# A nanobody against the helix and strand of a universal stress protein

The target was a universal stress protein family member from *Micromonospora peucetia*, possibly just one domain of it. The site was a largely hydrophobic surface where a helix lay alongside a strand.

Target sequence: MTVLLGYVPSALGEAALRAVVEQARFRDEPVLVVNTSRGDAYADPRFAQESDLARVVRELTAEGIPHAIRQLMRGRDAAEEITEIVEAEEISLVVIGSRHRR

Starting nanobody: QVQLVESVGGLVQPGDSLRLSCAASGPTVFIIARAWFRQVPGKEREFVSHISFDGRINYADSVEGRFTISRDSAKRTVYLQMNTLAPEDTAAYYCAAQRWGPPNVRDPSNLDSWGQGTLVTVSS

The predicted pose of the binder on its target:
């Protein structure tokens, strides 16, 4: 079983990360992080994502939590990729640190 | 699944330099650590170097000071700069990747993707 985190580098995304750490430790489960950052035309998004993801890796490593990171391909919808992951993997919990889901 | 492709190796003279590259392609799986191993026929693969996503780098004692690992994240490529090559460095060189952290790349069993290998020969 695996805890899935839909990660966005925001205050809500950081709160979601802390919640996932608590849940993964309670469940004794690994974490799959899905980087759900939008493909907007900002400064080099790969640089920004790498620094945020490096911090996520450091936190999960310091907590001793096994983890992997899935980075979205440009043009793919986050909801579609998360749905595919849930259908293909044994996901026990999905935590998303952004706006309301429909 | 991640696919790894090493550059072509070569035949060089003692004291020469050679740079290997390893490009990653495939689905949106993020790579926690990249590593280089080498294998002399009849021996087990031995660790050469690694670079973790968080920037940590380690080398085997036998290559430290002579080899340098680096990466270009935009190209999903890691490099191994091999300087001051000696006949003892003759081997098949493999790049490898770890998808599940925490990073622990010295044990080959923690590496879930491997390249086909490329031969580096240092003449005696």
């Amino acid at each position: 079983m695996t805890v899935l985190l839909g990660y966005v580098p925001s205050a809500l995304g950081e709160a979601a990360l802390r919640a996932v750490v608590e849940q993964a430790r309670f469940r004794d489960e690994p974490v799959l992080v899905v980087n759900t950052s939008r493909g907007d035309a900002y400064a080099d998004p790969r640089f920004a994502q790498e620094s945020d993801l490096a911090r996520v890796v450091r936190e999960l490593t310091a907590e001793g939590i096994p983890h992997a990171i899935r980075q979205l391909m440009r043009g793919r919808d986050a909801a579609e990729e998360i749905t595919e992951i849930v259908e293909a993997e044994e996901i026990s919990l999905v935590v998303i640190g952004s706006r309301h889901r429909r | 699944q991640v696919q790894l492709v090493e550059s072509v190796g070569g035949l060089v003279q003692p004291g020469d330099s050679l740079r290997l590259s390893c490009a990653a392609s495939g689905p949106t799986v993020f790579i926690i650590a990249r590593a280089w191993f080498r294998q002399v026929p009849g021996k087990e693969r031995e660790f050469v170097s690694h670079i973790s996503f968080d920037g940590r780098i380690n080398y085997a004692d036998s290559v430290e000071g002579r080899f340098t690992i680096s990466r270009d994240s935009a190209k999903r490529t890691v490099y191994l700069q091999m300087n001051t090559l000696a006949p003892e460095d003759t081997a098949a060189y493999y790049c490898a990747a770890q998808r599940w952290g925490p990073p622990n790349v010295r044990d080959p069993s923690n590496l879930d993707s491997w390249g086909q290998g490329t031969l580096v020969t240092v003449s005696s």

Residues are numbered sequentially along each chain, without an antibody numbering scheme. All structures and binding effects described here came from computational prediction, not laboratory tests.

## The binder's loops against the helix and strand

In this binder, Phe30→Arg/Pro102→Glu was predicted to reduce binding sharply. Phe30, in CDR1, had rested on the target's Leu53 and Ile69, and Pro102, in CDR3, on its Thr61 and His67. The variant had no reliable pose. Burying charge at either spot could be costly, but the two effects could not be separated.

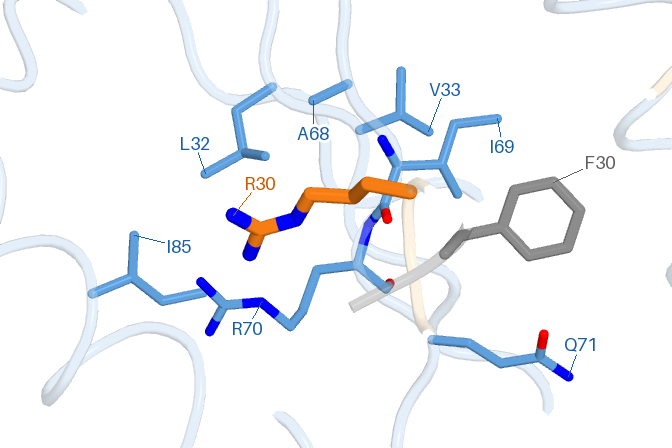
Phe30→Arg laid onto the earlier pose near target Ile69 and Gln71, with the old side chain gray, the new one orange and target residues blue. Only one of the repeated predictions is pictured each time, with dashes for its possible hydrogen bonds; the discussion ignores those that don't recur across predictions.

The predicted effect of Gly101→Leu was much weaker binding. This CDR3 glycine had made a backbone hydrogen bond with the target's His67, and with leucine the complex could not be modelled confidently. Such a close approach may leave no room for a side chain.

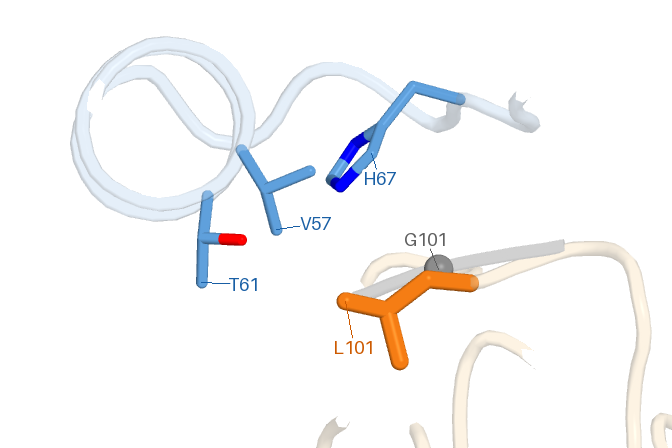
Gly101→Leu with target Val57, Thr61 and His67.

With Phe53→Leu in CDR2, the predicted interaction was essentially undisturbed. Leucine kept the ring's contacts with Glu50, Leu53 and Ala54 on the target but lost Val57, while the binder's Ile32 reached target Ile69. A smaller hydrophobic group apparently sufficed, though it offered no advantage and was not kept.

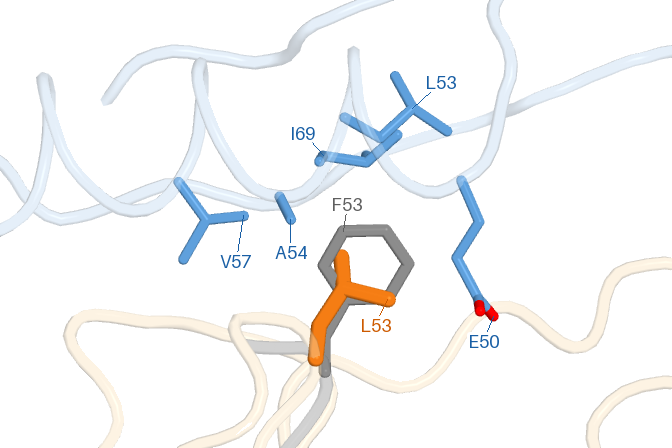
Phe53→Leu with target Glu50, Leu53, Ala54 and Val57.

The computed binding call for Gly101→Tyr was a large loss. The pose that had held the backbone bond to target His67 again became uncertain. A ring fared as poorly as leucine, suggesting a need for glycine's small size or unusual backbone freedom.

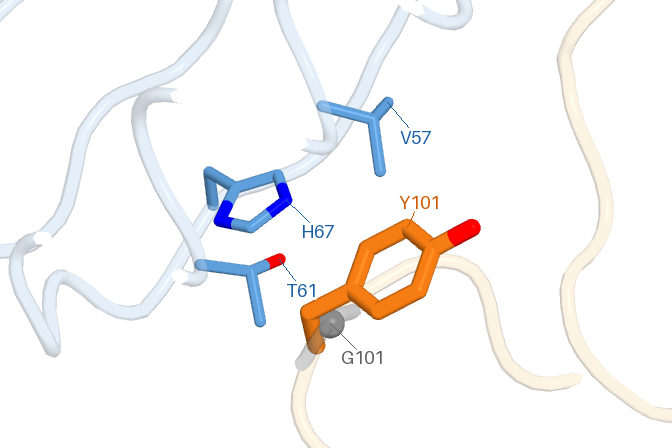
Gly101→Tyr with target Val57, Thr61 and His67.

In this binder, Val29→Ile was not expected to alter binding appreciably. Neither side chain made steady contact with the target from this CDR1 position, so the extra carbon probably had little to do. Valine stayed.

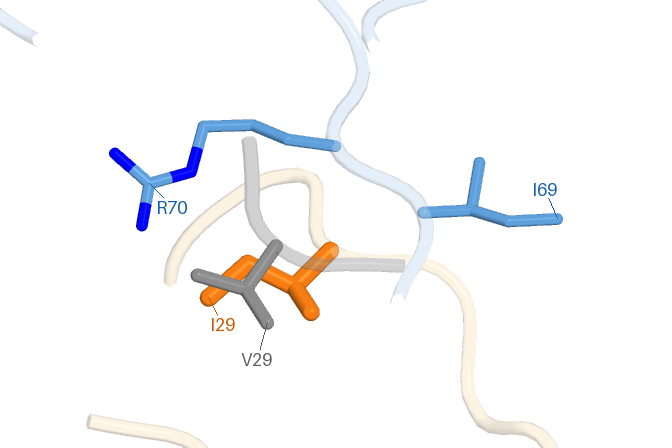
Val29→Ile with target Ile69 and Arg70.

The expected effect of Phe53→Gly was far weaker binding. The ring had covered the target from Glu50 to Val57, and without it no dependable pose emerged. Since leucine had been tolerated, the helix seemed to need some hydrophobic bulk against it, although glycine may also have loosened CDR2.

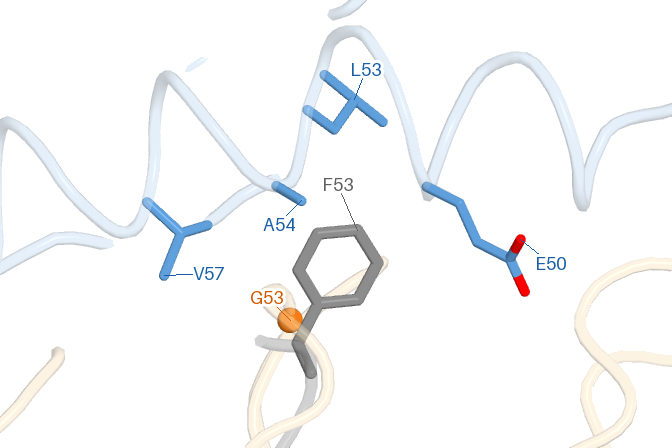
Phe53→Gly with target Glu50, Leu53, Ala54 and Val57.

## Along the strand and at the rim

Phe30→Tyr left the modelled interaction about as strong as before. Tyrosine retained the packing on target Leu53 and Ile69, added a backbone hydrogen bond with Ile69, and both touched and hydrogen-bonded to Gln71. The binder's Phe53 also reached Ile69. New hydrogen bonds often just replace bonds to water, which may be why they brought no gain. Phenylalanine remained.

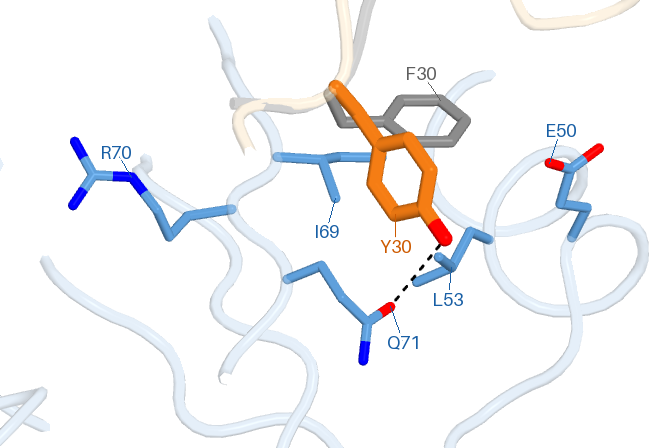
Phe30→Tyr with target Leu53, Ile69 and Gln71.

The predicted call for Trp100→Arg was a loss. This CDR3 tryptophan had lain against the target's His67 and Ala68, whereas the arginine variant could not be placed with confidence. A flexible, charged chain was presumably a poor substitute for a broad, flat ring.

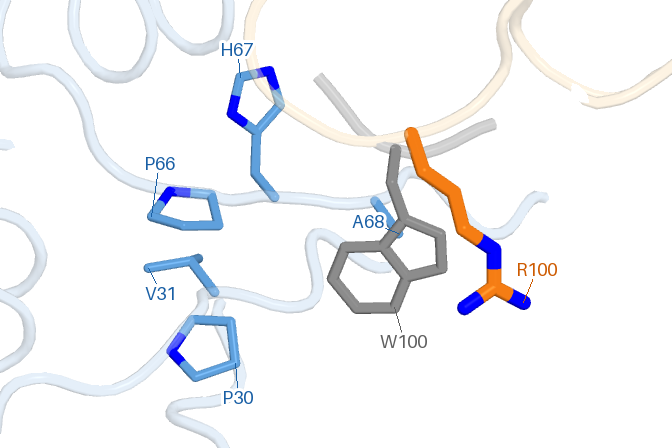
Trp100→Arg with target Pro30, Pro66, His67 and Ala68.

In this binder, Asp54→Val was predicted to reduce binding greatly. The CDR2 aspartate had only grazed the target's Arg58, yet the variant had no reliable pose. So slight a contact did not explain the result, though charge attraction or the shape of the loop may have mattered.

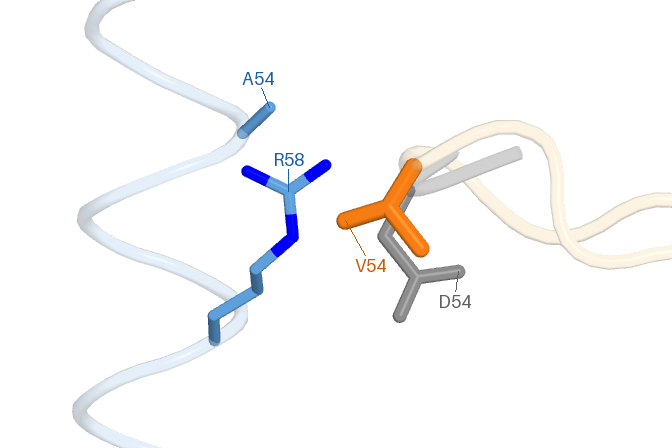
Asp54→Val laid onto the earlier pose near target Ala54 and Arg58.

## CDR3 and the helix face

The predicted effect of Arg99→Leu was stronger binding, and this variant replaced the starting nanobody as the best design so far. In CDR3, arginine had brushed the target's His67 and Ala68. Leucine did the same and also came lightly against Ile69. These faint contacts explained little, but removing a charge beside a hydrophobic surface may have helped.

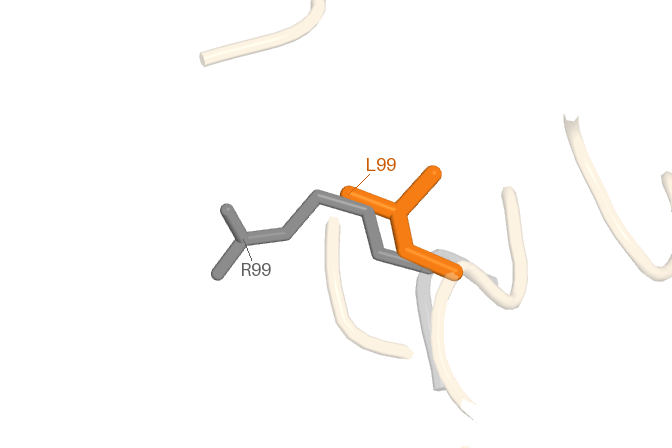
Arg99→Leu, with no target residue close enough to be drawn.

Due to Pro103→Tyr, added on top of Leu99, the predicted interaction was reinforced, giving a new best design so far. The CDR3 proline had by then only skimmed target Thr61, whereas tyrosine packed against target Pro66. Aromatic rings stack well on proline, which plausibly outweighed the loss of contact between the binder's Ile32 and target Val57.

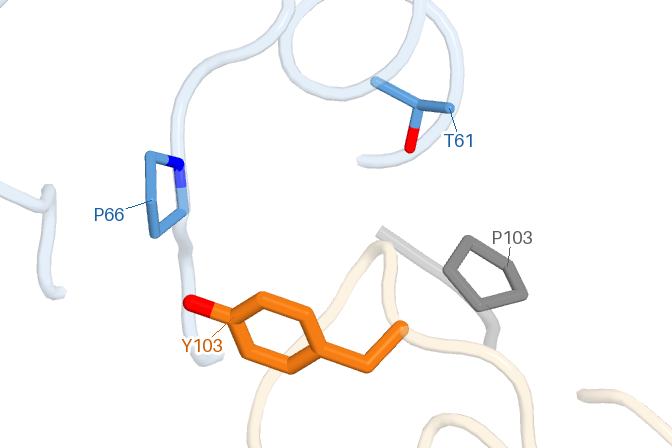
Pro103→Tyr with target Thr61 and Pro66.

The computed call for Ile32→Met/Phe53→Tyr was a gain, and both were carried forward with Leu99 and Tyr103. In CDR1, Ile32 had only grazed the target's His67, while the longer, more flexible methionine settled on its Val57. Tyr53 kept phenylalanine's contacts with target Ala54 and Val57, and the binder's Trp100 gained contact with target Val31 and Leu32. The pair seemed to improve the overall fit, but neither could be credited alone.

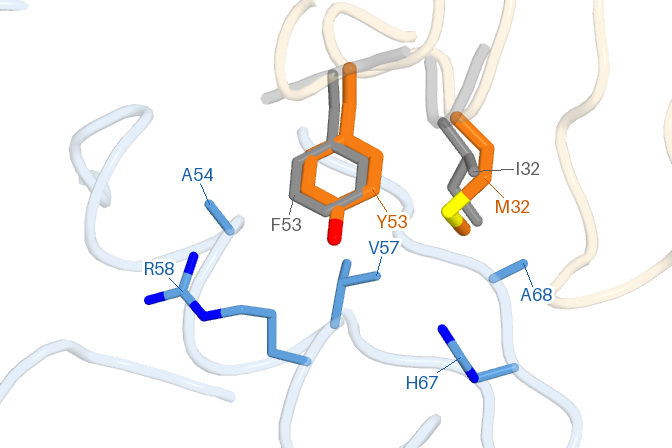
Ile32→Met/Phe53→Tyr with target Ala54, Val57 and His67.

## The hydrophobic patch between helix and strand

In this binder, Phe30→His was expected to reduce binding severely. In the best design so far, Phe30 had touched target Leu53, Val57 and Ile69. Histidine lost Val57, and the backbone hydrogen bond between the binder's Pro27 and target Met73 disappeared. Since tyrosine had been tolerated earlier, the patch appeared to prefer a larger, less polar ring than histidine's.

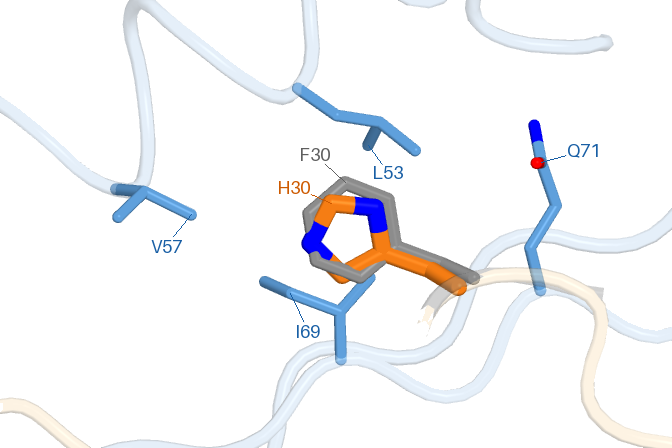
Phe30→His with target Leu53, Val57 and Ile69.

The modelled effect of Phe30→Val/Tyr53→Ile was much weaker binding. Val30 gained a backbone bond with target Ile69 but lost Val57, and Ile53 kept target Val57 but lost Ala54. Binder Asp54 now packed on target Arg58, and binder Ser73 hydrogen-bonded to target Glu50. However, the binder's Pro27 and Val29 lost their backbone bonds to target Met73 and Gln71, and Pro27 left target Arg74. The smaller side chains may together have shifted CDR1 along the strand.

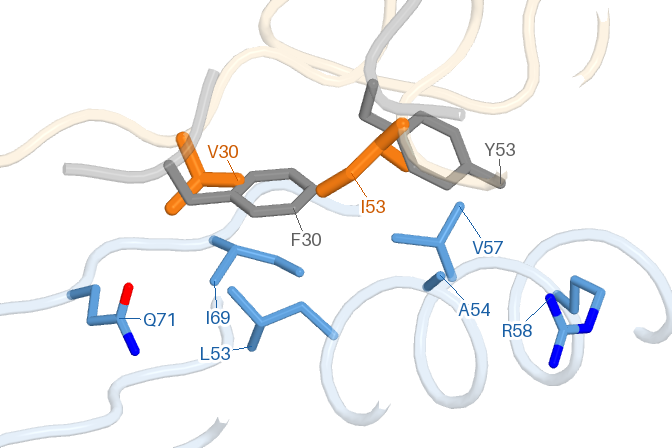
Phe30→Val/Tyr53→Ile with target Leu53, Ala54, Val57 and Ile69.

## The side of the strand

Due to Trp100→Phe, the modelled interaction was badly undermined. Phenylalanine still met the target's Pro30, Pro66, His67 and Ala68, but fell short of its Val31 and Leu32. Aromatic character alone seemed insufficient without the reach of tryptophan's double ring.

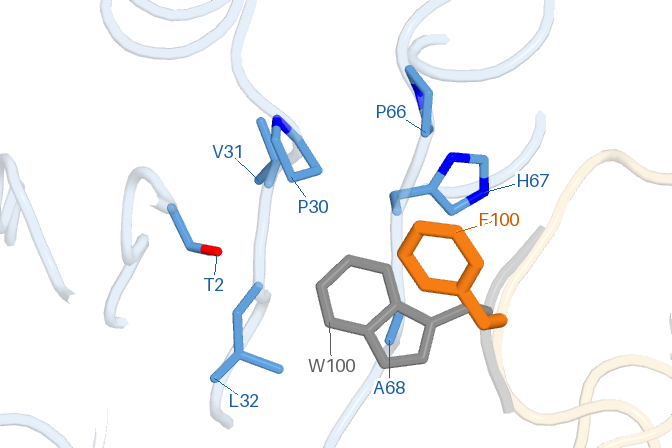
Trp100→Phe with target Pro30, Val31, Leu32 and Ala68.

The predicted call for Trp100→Gln/Pro102→Glu was a large loss. Tryptophan's broad footprint and proline's packing on target Thr61 and His67 gave way to an uncertain pose. This fitted the other tryptophan replacements, but the glutamate's share remained unknown because it was never tried alone.

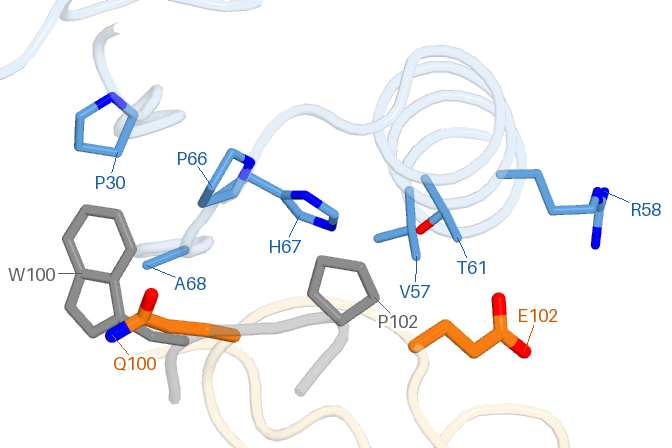
Trp100→Gln/Pro102→Glu with target Pro30, Thr61, His67 and Ala68.

In this binder, Thr28→Asn/Gly101→Arg was predicted to reduce binding sharply. Thr28, in CDR1, had rested on target Arg70, and Gly101 had bonded to the backbone of target His67. No convincing pose remained. The earlier glycine replacements suggested that Arg101 could account for this, leaving the effect of Asn28 unresolved.

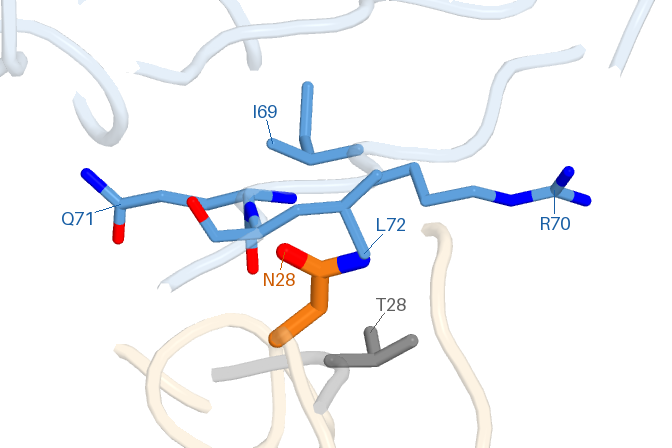
Thr28→Asn laid onto the earlier pose near target Ile69, Arg70 and Gln71.

## The interface as a whole

The best design overall carried Ile32→Met/Phe53→Tyr/Arg99→Leu/Pro103→Tyr. It had a confidently modelled interface and was predicted to bind far better than the starting nanobody.

Final sequence: QVQLVESVGGLVQPGDSLRLSCAASGPTVFIMARAWFRQVPGKEREFVSHISYDGRINYADSVEGRFTISRDSAKRTVYLQMNTLAPEDTAAYYCAAQLWGPYNVRDPSNLDSWGQGTLVTVSS

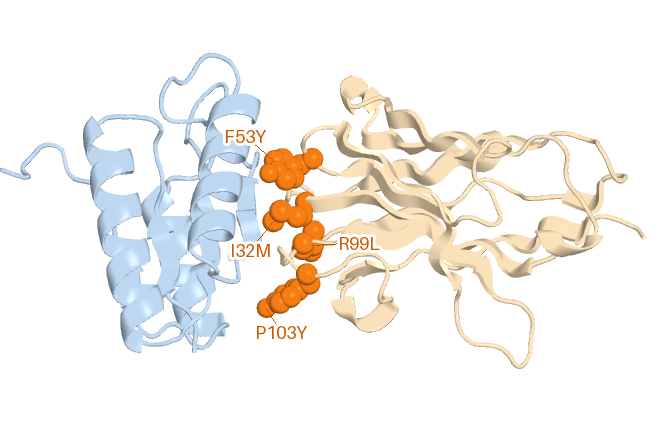
The final complex, with the target pale blue, the binder pale orange and side chains that differ from the start as orange spheres.

The predictions favored a binder that hydrogen-bonded to the target's backbone, from Pro27 to target Met73, Val29 to target Gln71 and Gly101 to target His67, and filled the neighboring hydrophobic surface. They favored phenylalanine or tyrosine at binder position 30, over target Leu53 and Ile69, and tryptophan at 100, reaching target Val31 and Leu32. Against the helix, binder position 53 needed hydrophobic bulk, and did best as tyrosine paired with Met32. Leucine was preferred at binder position 99, and tyrosine at 103, against target Pro66.

The binder changes to avoid, according to the predictions, were adding a bulky side chain at 101, replacing Trp100, putting histidine at 30, stripping the side chain from 53 and exchanging Asp54 for valine. Charged residues at 30 and 102 were also suspect, though they appeared only in combinations.